Mutating a minibinder against an actinomycete amino acid transporter

The binder covers a mixed surface on its target, a protein annotated as an amino acid transporter from Actinomycetes. A helix offers aliphatic side chains, neighboring strands present aromatic and polar groups, and loops ring the site.

Target sequence: MTVRPDAGRTTVTRMMSRDEVLSVLALLRAAGTDVVIAGGWGVDALLGEETREHRDLDLLHVREQEPAVVAALESAGYTETLDRRPVRFVLSHPSGPEIDLHPLEFAADGSAVQSSFDPAEPFRYPAACFVTGTIGTTTVRCVSAERRTVRYS

Starting binder sequence: MKTRFEKQEEMFDIVFERVEKEARKNGTSSERIEKLQEILYIEFQFFFPNNEPDDENDEDFMEWMEDFIQ

The predicted pose of the binder on its target:
Amino acid sequence: MTVRPDAGRTTVTRMMSRDEVLSVLALLRAAGTDVVIAGGWGVDALLGEETREHRDLDLLHVREQEPAVVAALESAGYTETLDRRPVRFVLSHPSGPEIDLHPLEFAADGSAVQSSFDPAEPFRYPAACFVTGTIGTTTVRCVSAERRTVRYS
Amino acid sequence: MKTRFEKQEEMFDIVFERVEKEARKNGTSSERIEKLQEILYIEFQFFFPNNEPDDENDEDFMEWMEDFIQ
Repeated sequence: MTVRPDAGRTTVTRMMSRDEVLSVLALLRAAGTDVVIAGGWGVDALLGEETREHRDLDLLHVREQEPAVVAALESAGYTETLDRRPVRFVLSHPSGPEIDLHPLEFAADGSAVQSSFDPAEPFRYPAACFVTGTIGTTTVRCVSAERRTVRYS
Repeated sequence: MKTRFEKQEEMFDIVFERVEKEARKNGTSSERIEKLQEILYIEFQFFFPNNEPDDENDEDFMEWMEDFIQ
């Protein structure tokens, strides 16, 4: 989870608003890139309602499209502020909060794999977990609870 | 014998029981409570592989879940 709880002593005024989320998604669509919303905004998309303020936006992107994703976000004023590759990295905007990017390797059947903090144990996304949700009046792609296929001893 | 994930899943159940009690006091329907449980569990499943395993991150998630109902 890239959610960073607000304990009442941090940057509450740097929220990722609905309008900014929709602006980012439109920018990425115009750049020809595909993303899936996860994390707190992903929960809201599944519910079709905003349950709370969110500091950041968690996105799953196609690994091969990453240069285009980063270039598009940089054109909107975002710059990289955290590097936790190969698992994730963060781009931040001076006026807004953060976009947490998670590169996925998609297979032909629509399933995907993400590196975890244990490179021998990648995290798997079955194709069924990529569903549609709603933010405002906009249909978006988001993550559902269908991640129960990973069992290792 | 319990893994970090198993310990956190047990804590999810304990914390969500508190969330449920508060929600029922505020008039939240059983249908919505079940939907909330499912959705918060999705956040739990996403959190675990994307954050470094350490006690501070685990505590931050539990605090976040408690704050979610605020």

The binder has 70 residues and three helices. Its second helix makes most of the initial contacts, running from the target's Leu47 and Val43 to its His102 and Phe123, with help from the following loop and third helix. All structures and binding effects here are computed, and however plausible, none has been measured. Mutations are always in the binder, and each mutant is built from and compared with the best design so far, the incumbent.

Mutant 1. I42L, F44Y and F47L, all in the second helix, are disfavored by the calculation. Ile42 originally rests against the target's Ala145 and Phe47 against its Met1, while Phe44 makes no lasting contact. The mutant cannot be placed reliably on the target, and the cause cannot be traced to any one mutation.

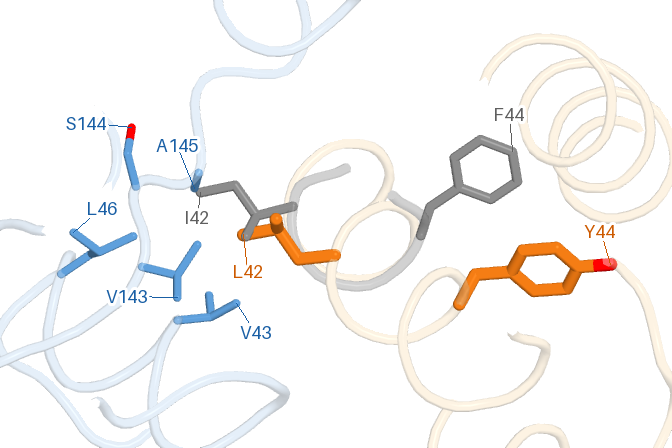
I42L and F44Y near target Val43, Leu46, Val143 and Ala145, with old side chains gray, new ones orange and target residues blue. In every panel, a dashed line is a polar contact in that particular model; a bond that most other predictions lack is treated as absent in the text.

Mutant 2. With E38P and F46R in the second helix and N51S in the following loop, predicted affinity rises. The binder shifts position. Glu38 has no regular partner, whereas Pro38 forms a backbone hydrogen bond with the target's Ala145. Phe46 lies against the target's Ala38, Gly39, Asp58, Leu60 and His102; Arg46 instead hydrogen-bonds to its His102 and Tyr125 and leans on its Phe123 and Tyr125. Arginine plausibly suits these rings, having both a long stem and a polar tip. Ser51, like the asparagine before it, only grazes the target's Phe117. The mutations share the credit, and this becomes the incumbent.

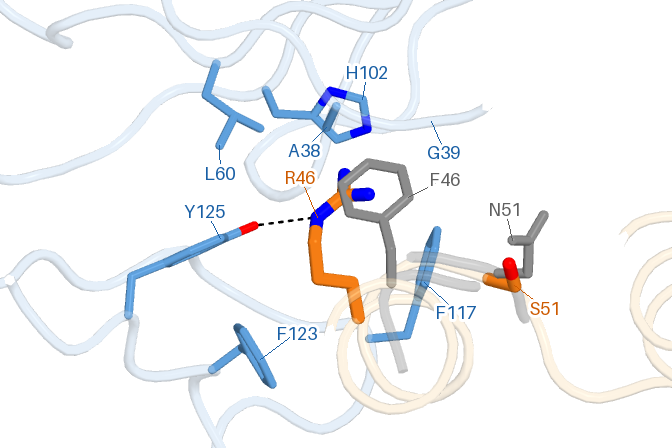
F46R and N51S with target Ala38, Leu60, His102, Phe117, Phe123 and Tyr125.

Mutant 3. E6D, Q45M and E52I together score far below the incumbent, and no dependable complex emerges. Glu6, in the first helix, has no target partner, but Gln45 in the second touches the target's Phe123. The loop residue Glu52 forms a salt bridge with the target's Arg84 and lies against its Phe117. Isoleucine cannot pair with a charge, making it a suspect, though the other mutations may contribute.

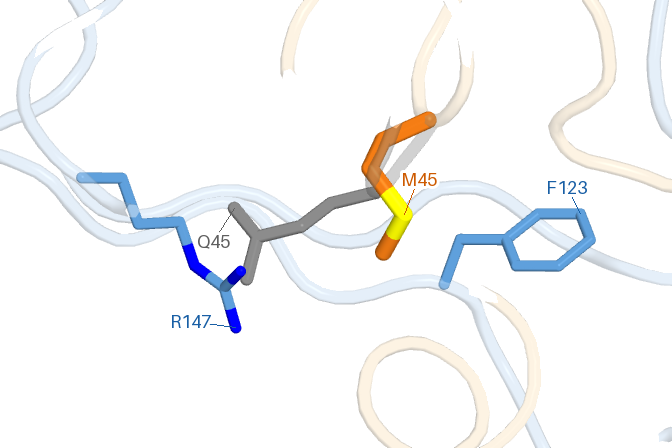
Q45M beside target Phe123 and Arg147.

Mutant 4. For D54P and F68L, the predicted effect is strongly negative, leaving the binding mode unresolved. Phe68, in the third helix, contacts the target's Gly40, Val43, Arg52 and His54, while the loop residue Asp54 stays off the interface. Leucine could fill that space less well, or proline could distort the loop; this pair cannot separate the two ideas.

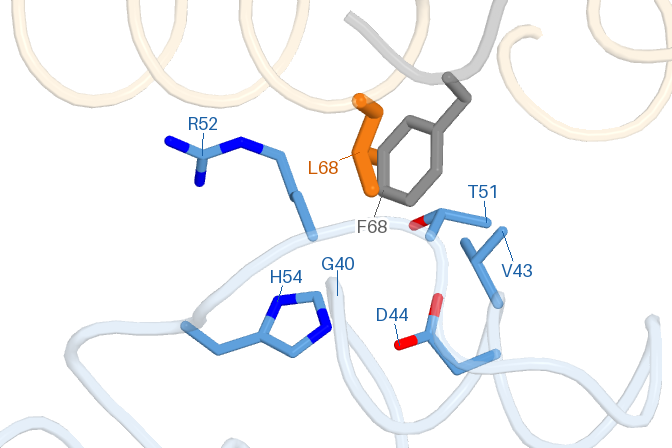
F68L among target Gly40, Val43, Arg52 and His54.

Mutant 5. F5I, E6K and P49K score about level with the incumbent, which stays. The first two lie in the first helix, without target contacts before or after. At the end of the second helix, Lys49 keeps proline's contacts with the target's Ser116, Phe117 and Phe123 and adds a salt bridge and a backbone hydrogen bond to its Glu121. An exposed charge pair may gain little because water already satisfies both partners.

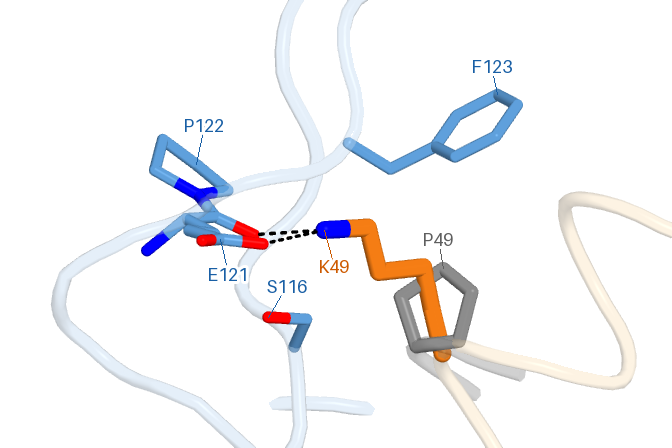
P49K with target Ser116, Glu121 and Phe123.

Mutant 6. I42L on its own lowers predicted affinity. Ile42 sits against the target's Phe123, Val143, Ser144 and Ala145, and leucine retains only Val143 and Ala145. The two side chains are equal in size but branch differently, so leucine seems to fit this hydrophobic patch less well in the present pose.

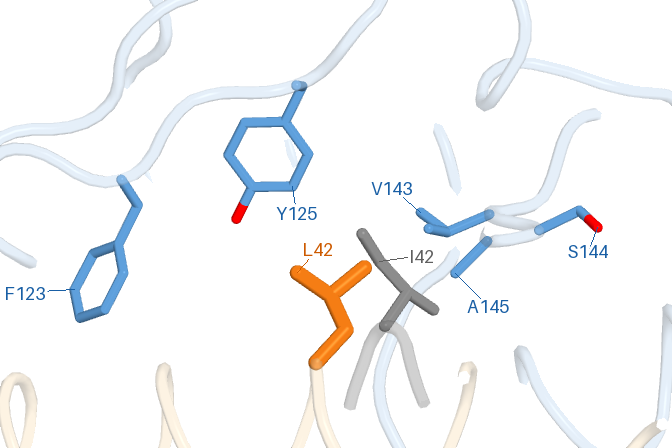
I42L against target Phe123, Val143, Ser144 and Ala145.

Mutant 7. The calculation disfavors Q8R with K21R. Neither first-helix position engages the target in either form. Elsewhere, the binder's Asn50 loses its backbone hydrogen bond to the target's Arg88, and contacts with target Leu47 and Ser116 loosen. Any effect is presumably indirect, since the mutated residues' contacts do not explain it.

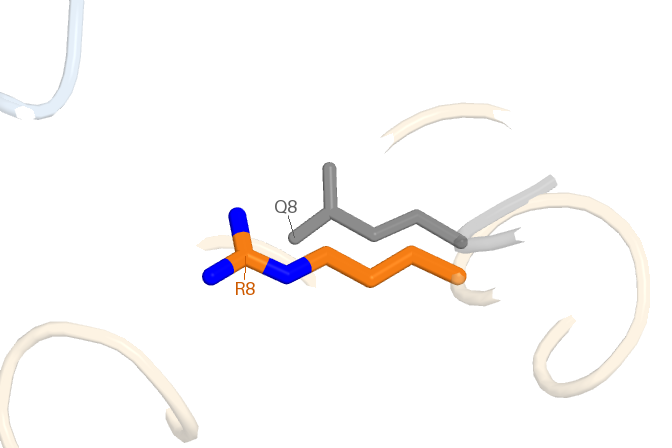
Q8R, with no target residue near enough to draw.

Mutant 8. Q37E and L40N make predicted affinity fall sharply, with no trustworthy placement of the binder. In the incumbent's second helix, Gln37 lies along the target's Arg147 and Leu40 just brushes its Val43. Glutamate might seem a good partner for arginine, but asparagine is a poor helix former and removes a hydrophobic side chain that may support the fold. Either mutation could be responsible.

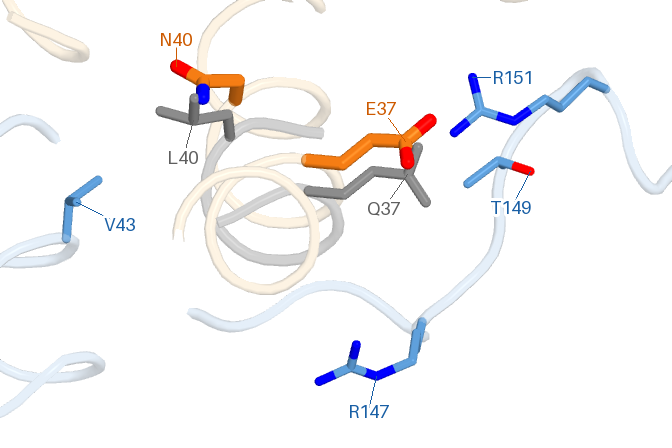
Q37E and L40N near target Val43, Arg147 and Arg151.

Mutant 9. E6F and R32N have a negative predicted effect. Position 6 remains out of contact. In the second helix, Arg32 forms a salt bridge with the target's Glu49; Asn32 replaces it with a neutral hydrogen bond and also engages the target's Leu47. The binder shifts, gaining contacts around target Thr51 and Arg52, while Ile42 leaves target Val143 and Ser144. The new contacts apparently do not repay those lost.

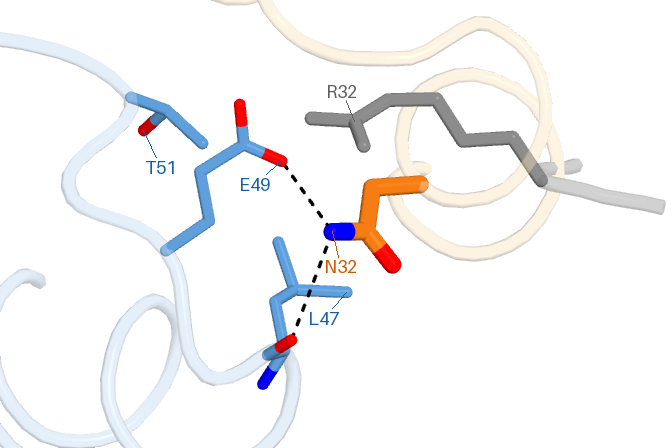
R32N with target Leu47, Glu49 and Thr51.

Mutant 10. Q37N alone scores below the incumbent. Gln37 runs along the target's Arg147, whereas asparagine, shorter by a methylene, only skims its Arg148. Reach or helix preference probably matters here, since the amide group is unchanged.

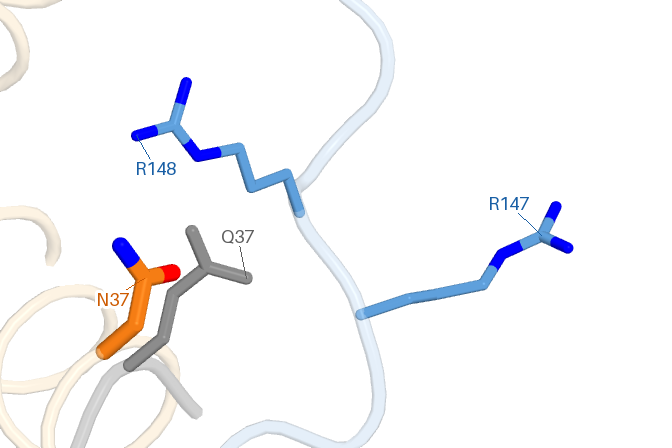
Q37N beside target Arg147 and Arg148.

Mutant 11. I69V leaves predicted affinity essentially unchanged and is not kept. Neither side chain at this third-helix position engages the target, so trimming it plausibly costs little.

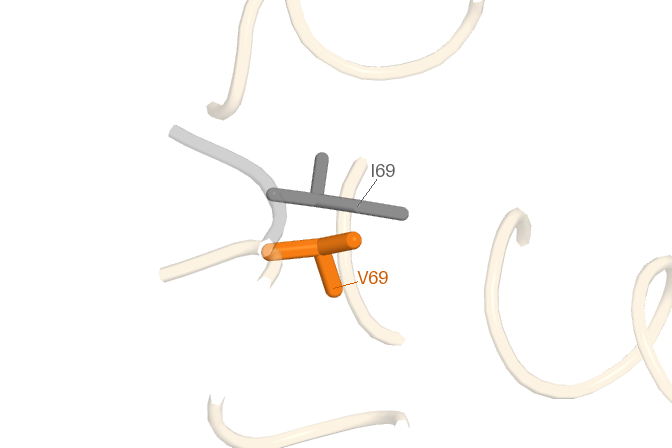
I69V, with no target residue within drawing distance.

Mutant 12. F5L, E9M and E43G are heavily disfavored by the calculation, which finds no convincing complex. In the first helix, Phe5 is off the interface and Glu9 only grazes the target's Arg148. Glu43, in the second, rests on the target's Gly39 and hydrogen-bonds to its backbone. Glycine removes that interaction and tends to destabilize helices, so it is the likeliest cause, although it is not tested alone.

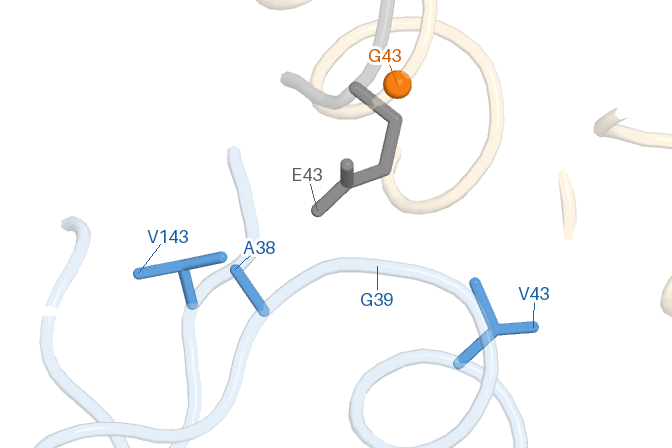
E43G, overlaid on the earlier design's pose, near target Ala38, Gly39 and Val43.

Mutant 13. With E52L alone, predicted affinity falls steeply and the binder's position becomes uncertain. Leucine cannot reproduce glutamate's salt bridge to the target's Arg84, even though it might seem to suit the neighboring Phe117. Together with mutant 3, this suggests that a branched aliphatic side chain is a poor match for this loop position.

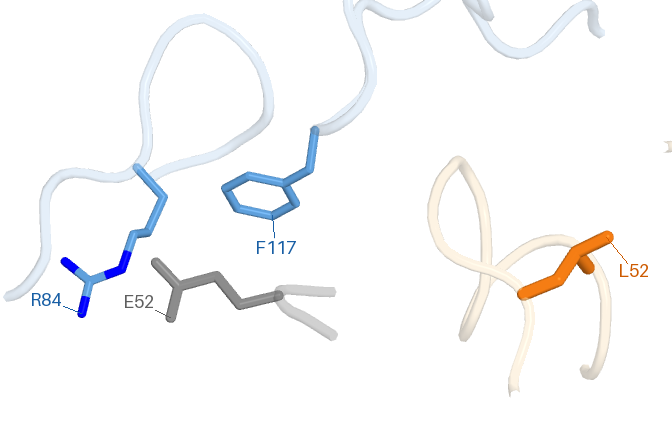
E52L, overlaid on the earlier design's pose, with target Arg84 and Phe117.

Mutant 14. P49A scores above the incumbent and replaces it. Alanine keeps the contact with the target's Phe123 but gives up proline's contact with its Ser116 and the backbone hydrogen bond to its Phe117. Meanwhile the binder's Ile42, Arg46 and Asn50 reach the target's Cys129, Ala38 and Arg88, respectively. The helix may settle better with a small, helix-friendly residue here; simply removing proline is an incomplete explanation, since lysine brings no gain in mutant 5.

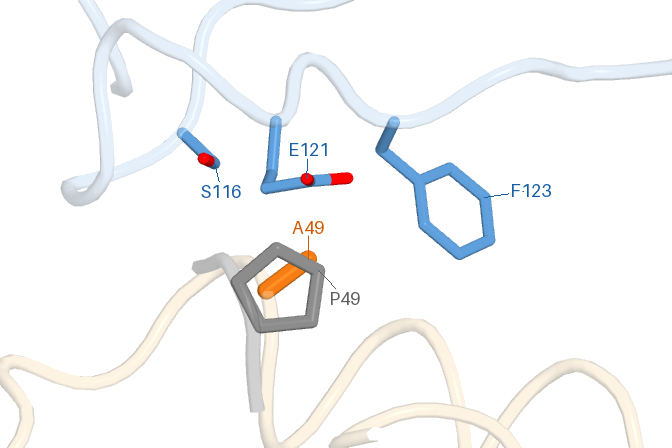
P49A near target Ser116, Glu121 and Phe123.

Mutant 15. The predicted effect of I42Y is negative. Tyrosine keeps isoleucine's contacts with the target's Cys129, Val143, Ser144 and Ala145 and adds its Phe123. However, the binder shifts: Pro38 loses its backbone hydrogen bond to target Ala145, and Glu9 and Asp13 lose salt bridges to target Arg148. The ring may be too bulky to fit without displacing the helix.

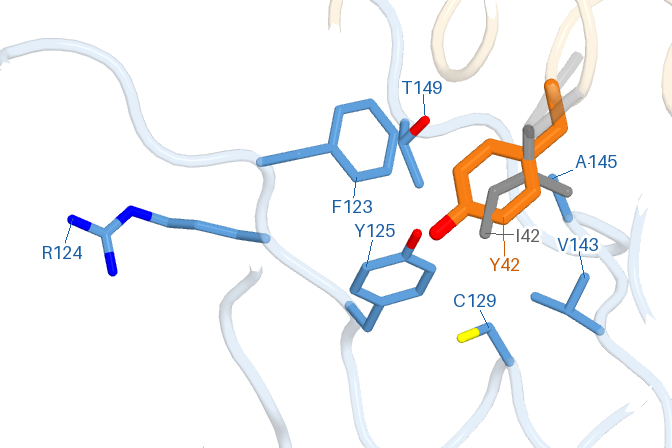
I42Y among target Phe123, Cys129, Val143 and Ala145.

Mutant 16. S51N, restoring the original loop residue, is neutral in the calculation and is not adopted. Serine merely brushes the target's Phe117, while asparagine hydrogen-bonds to its Arg88. The binder's Glu34 gains a salt bridge to target Arg147, but Glu52 and Asp67 lose theirs to target Arg84 and Arg52. Gains and losses seem to cancel, so the Arg84 bridge is not always indispensable.

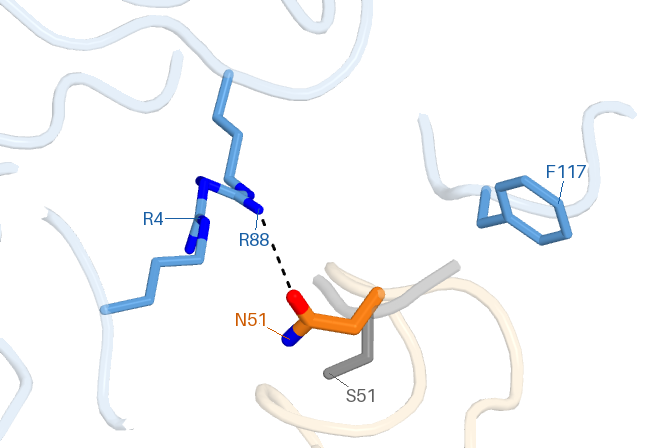
S51N with target Arg4, Arg88 and Phe117.

Mutant 17. Combining P38Q, I39V and E52Y lowers predicted affinity. Gln38 still touches the target's Ala145 but loses proline's backbone hydrogen bond there and its contact with target Arg147. Val39 keeps isoleucine's partners, target Val43 and Leu46. Tyr52 stays against the target's Phe117 without the salt bridge to its Arg84. Lost polar interactions are a reasonable explanation, though the blame cannot be divided.

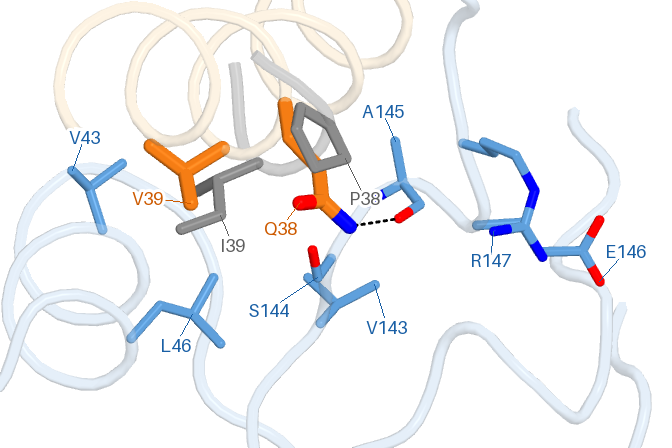
P38Q and I39V with target Val43, Leu46, Ala145 and Arg147.

Mutant 18. K25E, I42L and Q70L are favored by the calculation and carried forward. Positions 25, in the first helix, and 70, at the chain's end, have no target partners before or after. Leu42 retains the target's Val143, Ser144 and Ala145 and exchanges its Cys129 for Phe123, while the backbone hydrogen bond at the binder's Pro38 disappears. These contacts do not explain the gain. Since I42L alone is disfavored in mutant 6, either Ala49 changes its setting or the accompanying mutations outweigh it.

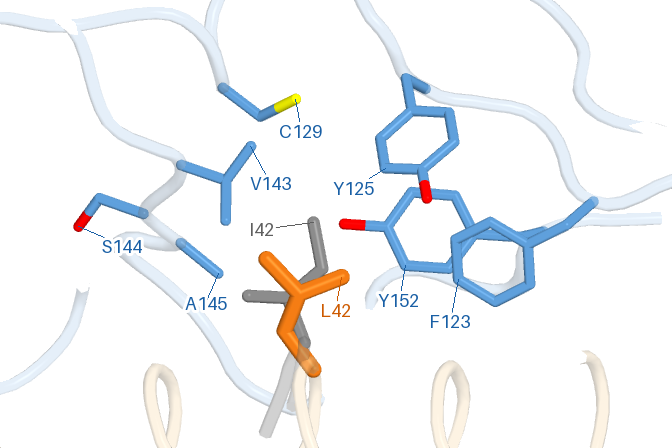
I42L among target Phe123, Cys129, Val143 and Ala145.

Mutant 19. R4K with F68L has a positive predicted effect, giving a new incumbent. In the first helix, Arg4 grazes the target's Asp118, and lysine makes no lasting contact. Leu68 keeps the target's Val43 and picks up its Thr51, releasing its Gly40, Arg52 and His54. The smaller footprint offers no clear reason for the gain, and neither mutation is isolated. Leucine is evidently tolerated here, which casts suspicion on D54P in mutant 4, although the backgrounds differ.

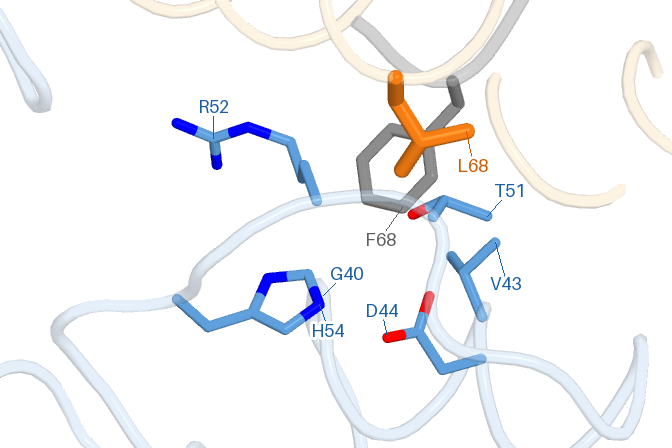
F68L with target Gly40, Val43, Thr51, Arg52 and His54.

Mutant 19 is the best design overall, scoring far above the start with a confidently predicted interface. It carries R4K, K25E, E38P, I42L, F46R, P49A, N51S, F68L and Q70L.

Final binder sequence: MKTKFEKQEEMFDIVFERVEKEARENGTSSERIEKLQPILYLEFQRFFANSEPDDENDEDFMEWMEDLIL

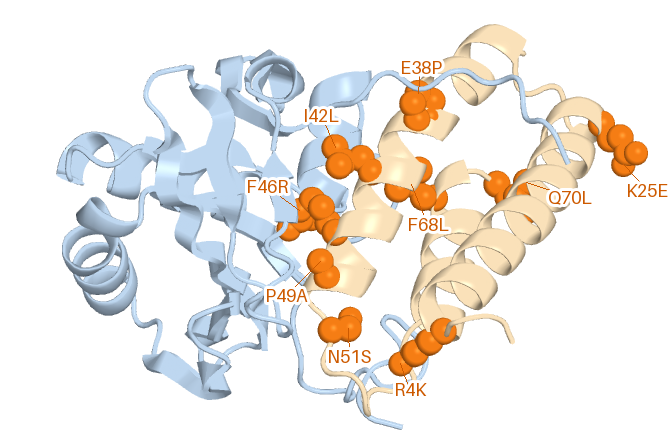
The final complex, with the target pale blue, the binder pale orange and side chains that differ from the start as orange spheres.

The predictions favor a binder whose second helix carries the interface. Hydrophobic residues at 36 and 39 cover the target's Leu47 and Leu46, Pro38 sits against its Ala145 to Arg147, and a medium aliphatic residue at 42 meets its Phe123, Val143 and Ala145. Whether that is isoleucine or leucine appears to depend on context. Arginine at 46 suits the target's His102 and Tyr125, and a small alanine at 49 is preferred beside its Phe123. In the third helix, a hydrophobic residue at 68 covers the target's Val43.

Around this core, the favored designs keep polar partners: the binder's Arg32 for target Glu49, Glu43 for the backbone of target Gly39, Asn50 for target Arg88 and Gln114, Glu52 for target Arg84, and Asp67 for target Arg52. The clearest things to avoid are a branched aliphatic residue at 52, tyrosine at 42 and asparagine at 37. Glycine at 43, asparagine at 40 and proline at 54 are also suspect, though each is seen only in combination. Extra contacts alone do not reliably raise predicted affinity on this surface.